Side-chain swaps in a nanobody against a TUDOR domain protein

The target is a hypervirulence associated TUDOR domain-containing protein, possibly just one domain of it. The site is mostly beta strand, with neighbouring loops, and mixes charged and hydrophobic side chains.

Target sequence: MSEPLEVGDRVSWNTPQGRTRGEVVAEKTRDFTHDGQKFTASQEEPAYLVQSEKSGATAAHQRSALRKLPHGGA

Starting nanobody: QLQLVESGGGLVQAGGSLRLSCTASGSAIPNGWFRQGPGKEREFVAVIFLARGRTYYVDSVKGRFTISRDNAKNTLYLQMNSLKSEDTAVYYCAARDINIDLEPYWGKGTRVTVSS

Modelled complex:
């Protein structure tokens, strides 16, 4: 069972170009559209907007796609 | 309507410095710089994360460029030192409205030309 995330948490996730890292920039608890794609979200299963520290790009992911990183970890 | 205004570009000799500014109106909060050189795709330069103030840079500018914010003025800065001809580009400020599902906003850009 994964710990809930907060805005400002460091996370990693997979992209087509490989694994990247960044921070949570928003939490979504209702269905939304990001980059032309629909995402489901609820209070029970929120989605998160994340921004890559390597490319500056944003993405939307559910908690299960994100790994929380230790503070200051590389 | 949201607007981003970049300034501070110009012509500068190699080894020189420039400071770019980006001020946003409305609810947008600028936090990133990108650039597009002649005949190239737009590339990431730097980001500052708002929650904790962490900063990250593309490798080619590390140690030479510093991103920062003035939160009271909602203004993003890029201090560019030790400029090289390869830094010649149009520099774009990027912002997000963290309260809504919007795509990132881009400014109109400010041109930086580094001469030998």
């Amino acid at each position: 069972m994964s710990e809930p995330l907060e805005v400002g948490d460091r996370v990693s996730w997979n992209t087509p170009q490989g694994r990247t890292r960044g921070e949570v920039v928003a939490e979504k608890t209702r269905d939304f559209t990001h980059d032309g794609q629909k995402f489901t979200a609820s209070q029970e299963e929120p989605a998160y907007l994340v921004q890559s520290e390597k490319s500056g790009a944003t993405a939307a992911h559910q908690r299960s796609a994100l790994r929380k990183l230790p503070h200051g970890g590389a | 309507q949201l607007q981003l205004v970049e300034s501070g570009g110009g012509l500068v000799q190699a080894g020189g410095s420039l400071r770019l500014s980006c001020t946003a109106s409305g609810s947008a909060i600028p936090n990133g710089w990108f650039r597009q050189g002649p005949g190239k795709e737009r590339e990431f330069v730097a980001v500052i994360f708002l929650a904790r103030g962490r900063t990250y840079y593309v490798d080619s500018v590390k140690g030479r460029f510093t991103i920062s914010r003035d939160n009271a003025k909602n203004t993003l800065y890029l201090q560019m030192n030790s400029l090289k001809s390869e830094d010649t580009a149009v520099y774009y400020c990027a912002a997000r409205d963290i309260n809504i599902d919007l795509e990132p906003y881009w400014g109109k850009g400010t041109r930086v030309t580094v001469s030998s």

Numbering runs sequentially along each chain, with no antibody scheme. Every structure and effect here comes from computation, and none is measured. Each mutant is made from the template, meaning the best nanobody so far.

1. Arg96Leu replaces a binder arginine that rests against target Thr58. As a result, predicted affinity is gained, and this mutant becomes the template. Leu96 only grazes target Val25, Gln51 and Thr58, so the benefit may come from having a shorter, uncharged side chain beside this neutral patch.

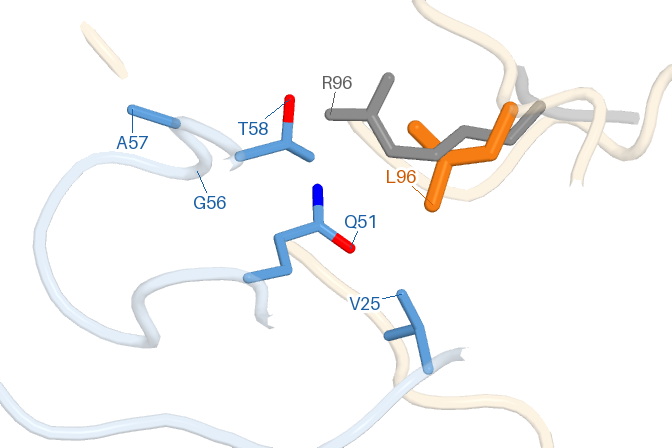
Arg96Leu, with the old side chain gray, the new one orange, and target residues including Val25, Gln51 and Thr58 blue. Only one of the repeated predictions is pictured each time, with dashes for its possible hydrogen bonds; the description keeps to bonds found in a majority of the models.

2. Asp101Asn neutralizes a side chain that, in the template, lies against target Thr33. Carrying it, the binder is about unchanged in predicted binding, and the template stays. Asn101 has no lasting contact, suggesting that the aspartate's packing contributes little.

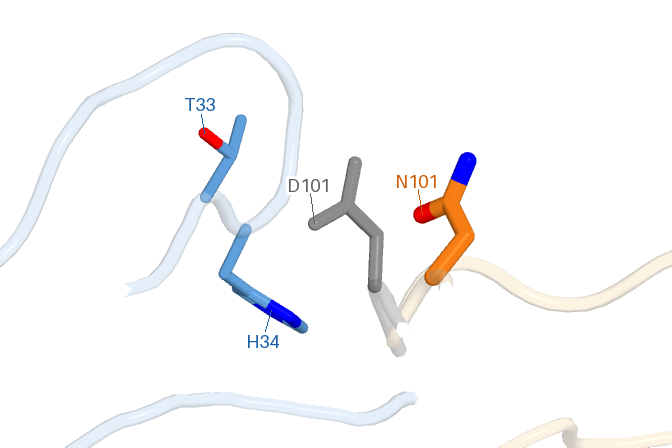
Asp101Asn beside target Thr33 and His34.

3. Ile100Tyr puts an aromatic ring at a position with no consistent target contact. With it included, the binder is expected to track the template closely, so the swap is not kept. The tyrosine finds no partner either, and binder Ile98 leaves target Ala26 at no apparent cost.

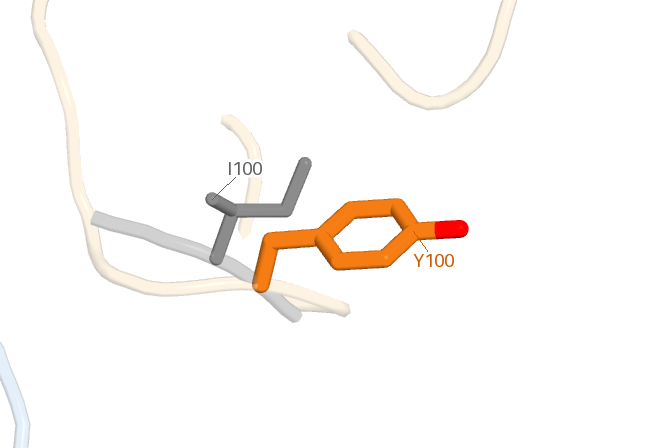
Ile100Tyr, with no target residue near enough to draw.

4. Asn99Gly removes a side chain that just brushes target Lys28. Predicted affinity is neither gained nor lost, and the template stands. Gly99 makes no regular contact, while binder Leu102 picks up target Val25 and binder Ile98 loses target Ala26, shifts that may offset each other.

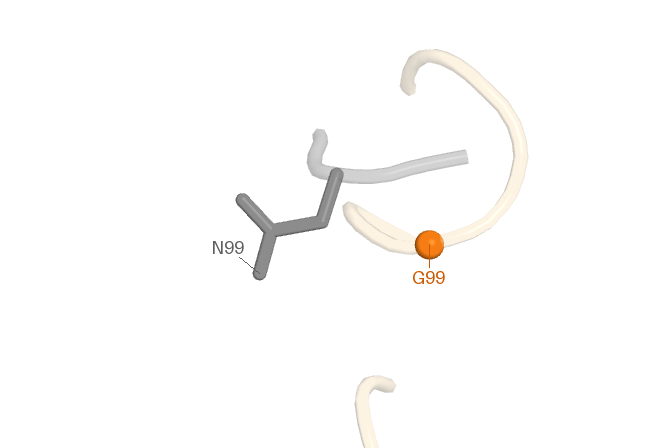
Asn99Gly, with the old binder laid onto the new pose and no target residue near enough to draw.

5. Ile29Glu, Phe49Ile and Ile100Tyr come together. Neither original isoleucine engages the target, whereas Phe49 lies across target Glu23, Val25, Gln51 and Glu53. Carrying all three, the binder is severely impaired in predicted binding and is dropped. No reliable pose emerges. Phe49Ile is the natural suspect because it alone alters an established contact, but this mutant cannot separate the swaps.

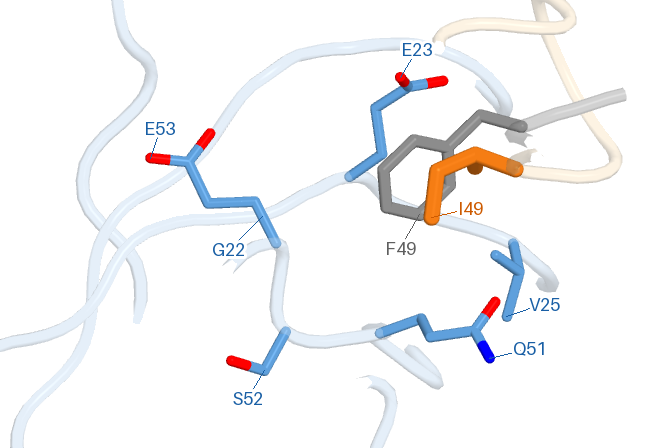
Phe49Ile among target Glu23, Val25, Gln51 and Glu53.

6. Phe49Ile alone takes the ring off that same target patch. As long as it is included, the binder is predicted to underperform the template by a wide margin, so Phe49 stays. Ile49 retains only target Glu23, though binder Arg52 gains packing against target Gly8. This swap could account for the previous result by itself: a branched aliphatic group probably cannot cover the strand surface as a flat ring does.

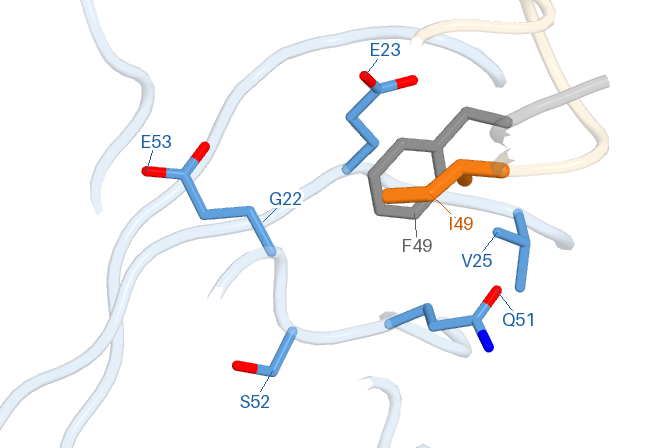
Phe49Ile with target Glu23, Val25 and Gln51 through Glu53.

7. Phe49Lys puts a positive charge in place of the ring touching target Glu23, Val25, Gln51 and Glu53. Much of the predicted affinity is lost, and the swap is discarded. The binder cannot be placed with confidence. Nearby glutamates apparently do not make a thin, flexible lysine a substitute for broad aromatic packing.

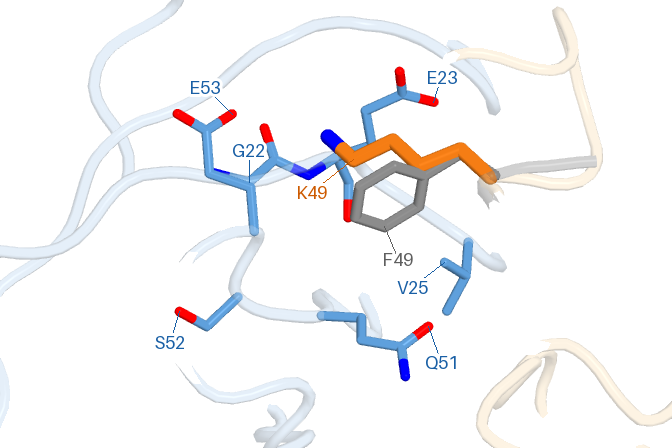
Phe49Lys laid onto the template's pose, near target Glu23, Val25, Gln51 and Glu53.

8. Ile29Glu, Phe49Ile and Leu102Val are combined. Ile29 has no regular partner, Phe49 covers the patch around target Val25, and Leu102 contacts target His34, Leu49 and Thr58, its backbone hydrogen bonding to that threonine. This binder is heavily impaired in modelled binding and is set aside. Its pose is uncertain, and since Phe49Ile alone does comparable damage, little can be learned about the other swaps.

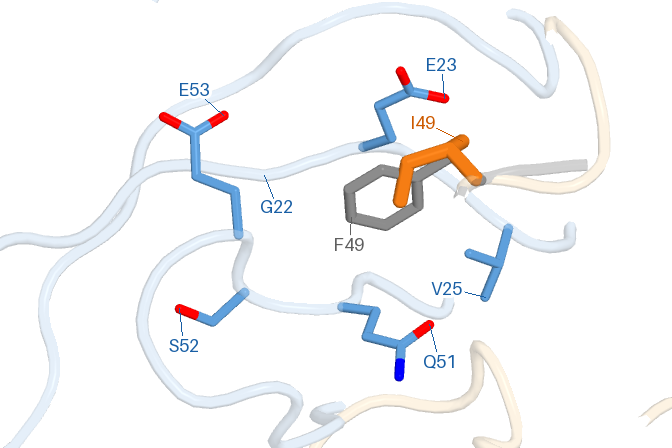
Phe49Ile in this mutant, overlaid on the template's pose by target Glu23, Val25, Gln51 and Glu53.

9. Val47Lys, Asp101His and Leu102Arg change residues that respectively skim target Gln51 and Glu53, touch target Thr33, and sit among target His34, Leu49 and Thr58. With these included, the binder is expected to fall far short of the template, which stays. There is no dependable pose to inspect. Charge at two formerly hydrophobic positions may be responsible, but neither swap is isolated.

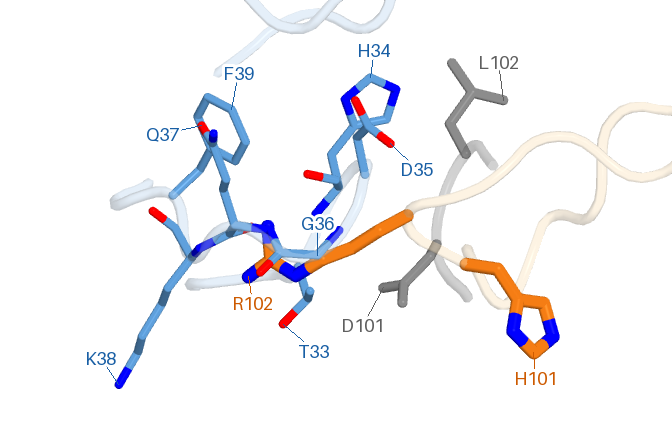
Leu102Arg and Asp101His laid onto the template's pose, beside target Thr33 through Phe39.

10. Asp101Ser shortens the side chain resting on target Thr33. The result is no real gain or loss of computed affinity, and the template is retained. Ser101 holds no persistent contact, while binder Leu102 adds target Lys28 and Phe32. As with asparagine, the acid looks dispensable.

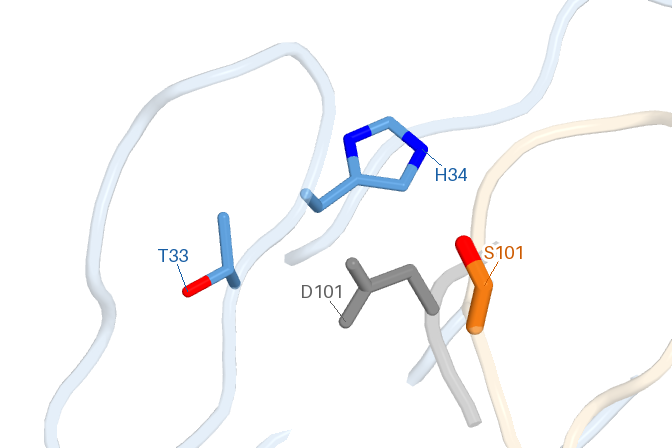
Asp101Ser next to target Thr33 and His34.

11. Tyr56Asp replaces a tyrosine that both leans on target Glu53 and hydrogen bonds to it. Carrying aspartate, the binder is greatly impaired in predicted binding and is not kept. The complex is too uncertain to assign contacts. Plausibly, losing the ring and its hydrogen bond donor is compounded by placing one acid near another.

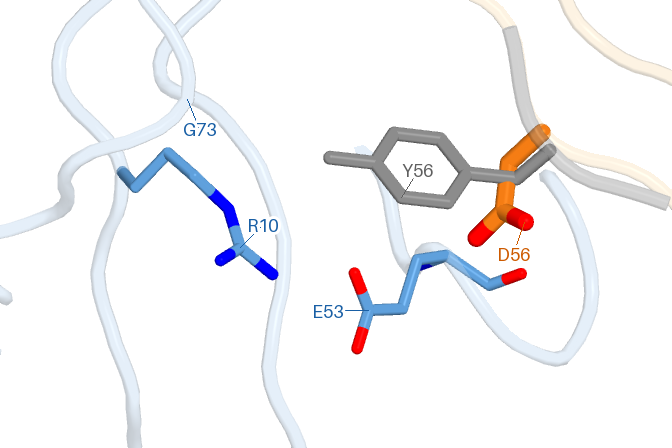
Tyr56Asp with target Arg10, Glu53 and Gly73.

12. Tyr56Trp exchanges that same partner of target Glu53 for a larger aromatic. As long as it is present, the binder is predicted to trail the template badly, so Tyr56 stays. Again no trustworthy pose appears. Aromatic character seems insufficient, and tyrosine's size and hydroxyl placement may both matter.

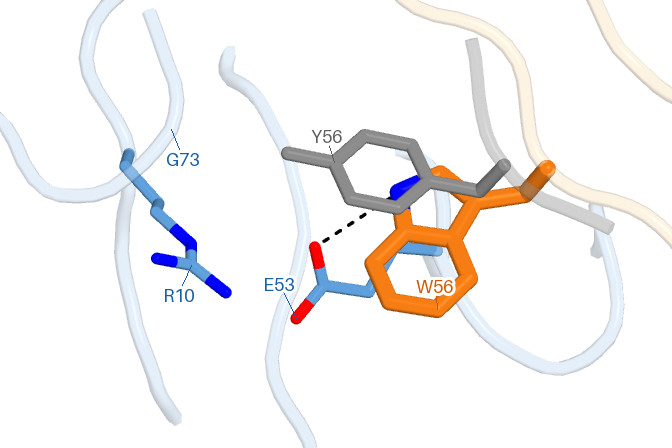
Tyr56Trp with target Arg10, Glu53 and Gly73.

13. Ile29Glu, Asn99Gly and Pro104Thr alter residues whose only contact is Asn99's light touch on target Lys28. Predicted affinity is neither gained nor lost, leaving the template in place. Glu29 and Gly99 find no partners, and Thr104 grazes target Thr58. Binder Phe44, Leu96 and Leu102 gain target Glu53, Leu49 and Lys28 respectively, while binder Glu103 stops packing against target Asp35. Added contacts evidently need not improve a design.

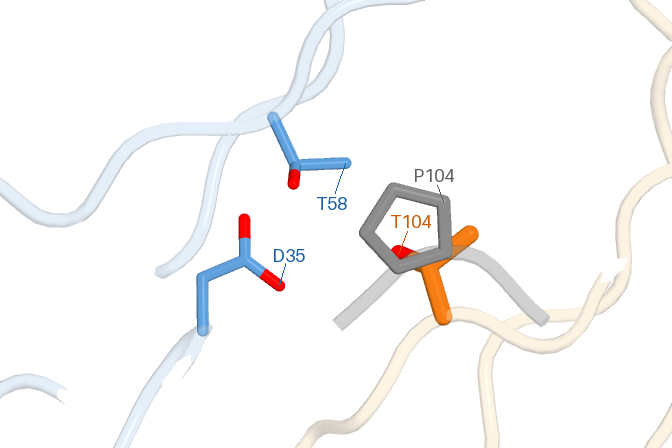
Pro104Thr near target Asp35 and Thr58.

14. Ala51Ile, Ile98Val and Leu102Ile are all aliphatic exchanges. Ala51 touches target Val7, Ile98 touches target Ala26 and makes a backbone hydrogen bond to target Lys28, and Leu102 meets target His34, Leu49 and Thr58. Carrying these, the binder is impaired in predicted binding and is dropped. Ile51 adds target Gly8, but Val98 merely brushes target Val25, Ala26 and Lys28, and Ile102 disengages. Binder Phe49 also loses target Val25, and binder Arg54 loses target Gly8 and Arg10. The altered shapes probably loosen the overall fit, though no single swap can be blamed.

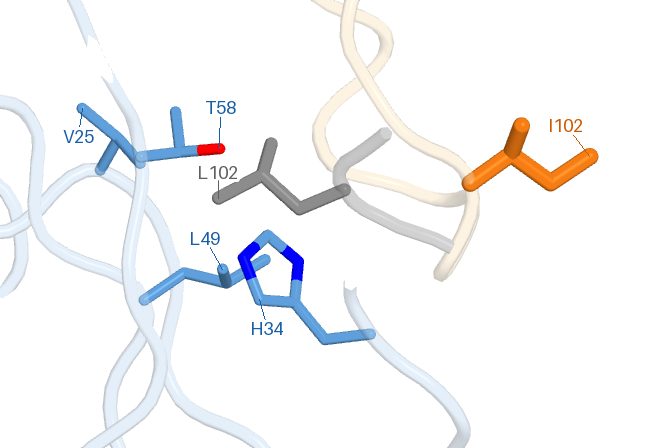
Leu102Ile with target Val25, His34, Leu49 and Thr58.

15. Phe49Ser, Arg54Gln and Tyr56Pro replace both rings that meet target Glu53, plus an arginine that forms a salt bridge with target Glu23, lies against target Arg10 and hydrogen bonds to the target's Gly8 backbone. Predicted affinity is sharply reduced, and the template stays. No convincing pose is found. Losing two sensitive aromatics is a likely explanation, leaving the effect of Arg54Gln unknown.

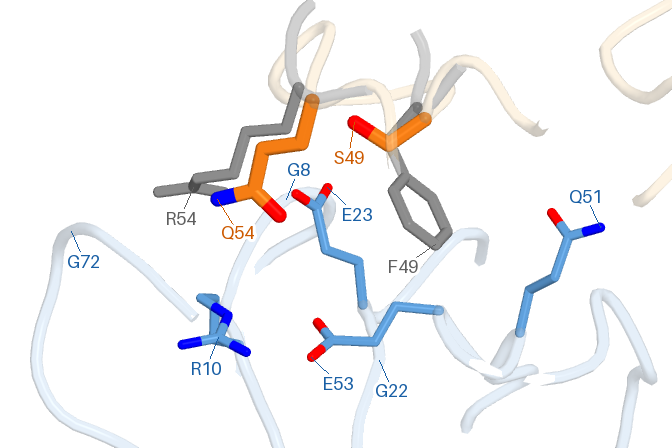
Arg54Gln and Phe49Ser laid onto the template's pose, near target Gly8, Arg10, Glu23, Gln51 and Glu53.

16. Ile100Tyr, Leu102Val and Pro104Thr come together. Of the old residues, only Leu102 engages the target, at His34, Leu49 and Thr58. With all three included, the binder is predicted to outbind the template, and replaces it. Tyr100 lies against target Arg30, makes a backbone hydrogen bond to target Lys28, and hydrogen bonds to the target's Asp31 backbone. Val102 nestles against target Phe32, His34 and Leu49 and pairs backbone to backbone with target Thr33 and Asp35. Thr104 adds a backbone hydrogen bond to target Asp35. Binder Ile98 moves from target Ala26 to Leu49, and binder Asp101 hydrogen bonds to target Thr33, while binder Arg54 and Glu103 lose some packing. The loop appears to settle like an extra strand, which valine and threonine suit and proline hinders. Ile100Tyr was neutral alone and Pro104Thr appeared in a neutral mutant, so credit goes to the combination.

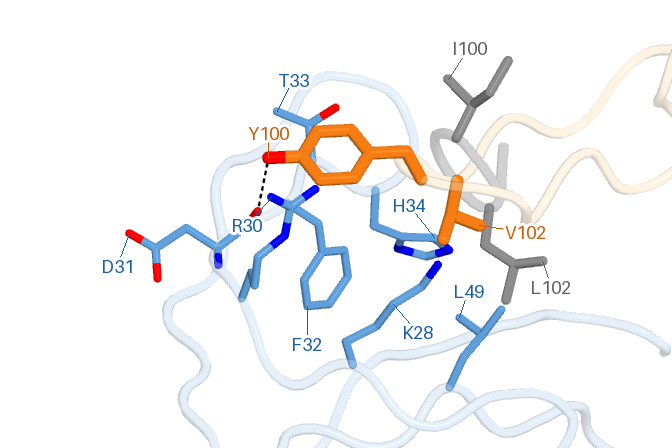
Leu102Val and Ile100Tyr with target Lys28, Arg30 through His34, and Leu49.

The best design overall is mutant 16, carrying Arg96Leu, Ile100Tyr, Leu102Val and Pro104Thr. It is predicted to bind far better than the starting nanobody, with a confidently modelled interface.

Final sequence: QLQLVESGGGLVQAGGSLRLSCTASGSAIPNGWFRQGPGKEREFVAVIFLARGRTYYVDSVKGRFTISRDNAKNTLYLQMNSLKSEDTAVYYCAALDINYDVETYWGKGTRVTVSS

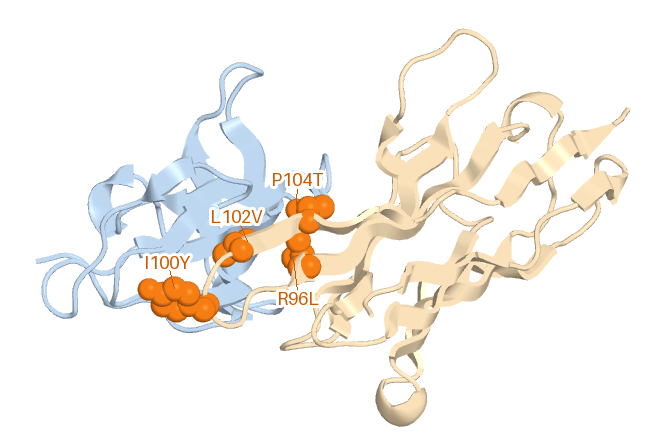
The whole final complex, with the target pale blue, the binder pale orange and side chains that differ from the start as orange spheres.

For this target, the predictions favor a binder with two aromatic anchors: Phe49 across target Glu23, Val25, Gln51 and Glu53, and Tyr56 hydrogen bonded to target Glu53. They prefer leucine to arginine at binder position 96. They also favor a loop that pairs with the target backbone at Thr33 and Asp35, achieved here with Tyr100, Val102 and Thr104 together. Binder Arg54 keeps its salt bridge to target Glu23, although its value is never tested alone.

Binder positions 29, 99 and 101 look tolerant, at least before the loop rearranges. The predictions argue against isoleucine or lysine at 49 and aspartate or tryptophan at 56. More tentatively, they disfavor positive charges at 47 and 102 together, and reshaping the aliphatic side chains at 51, 98 and 102 at once.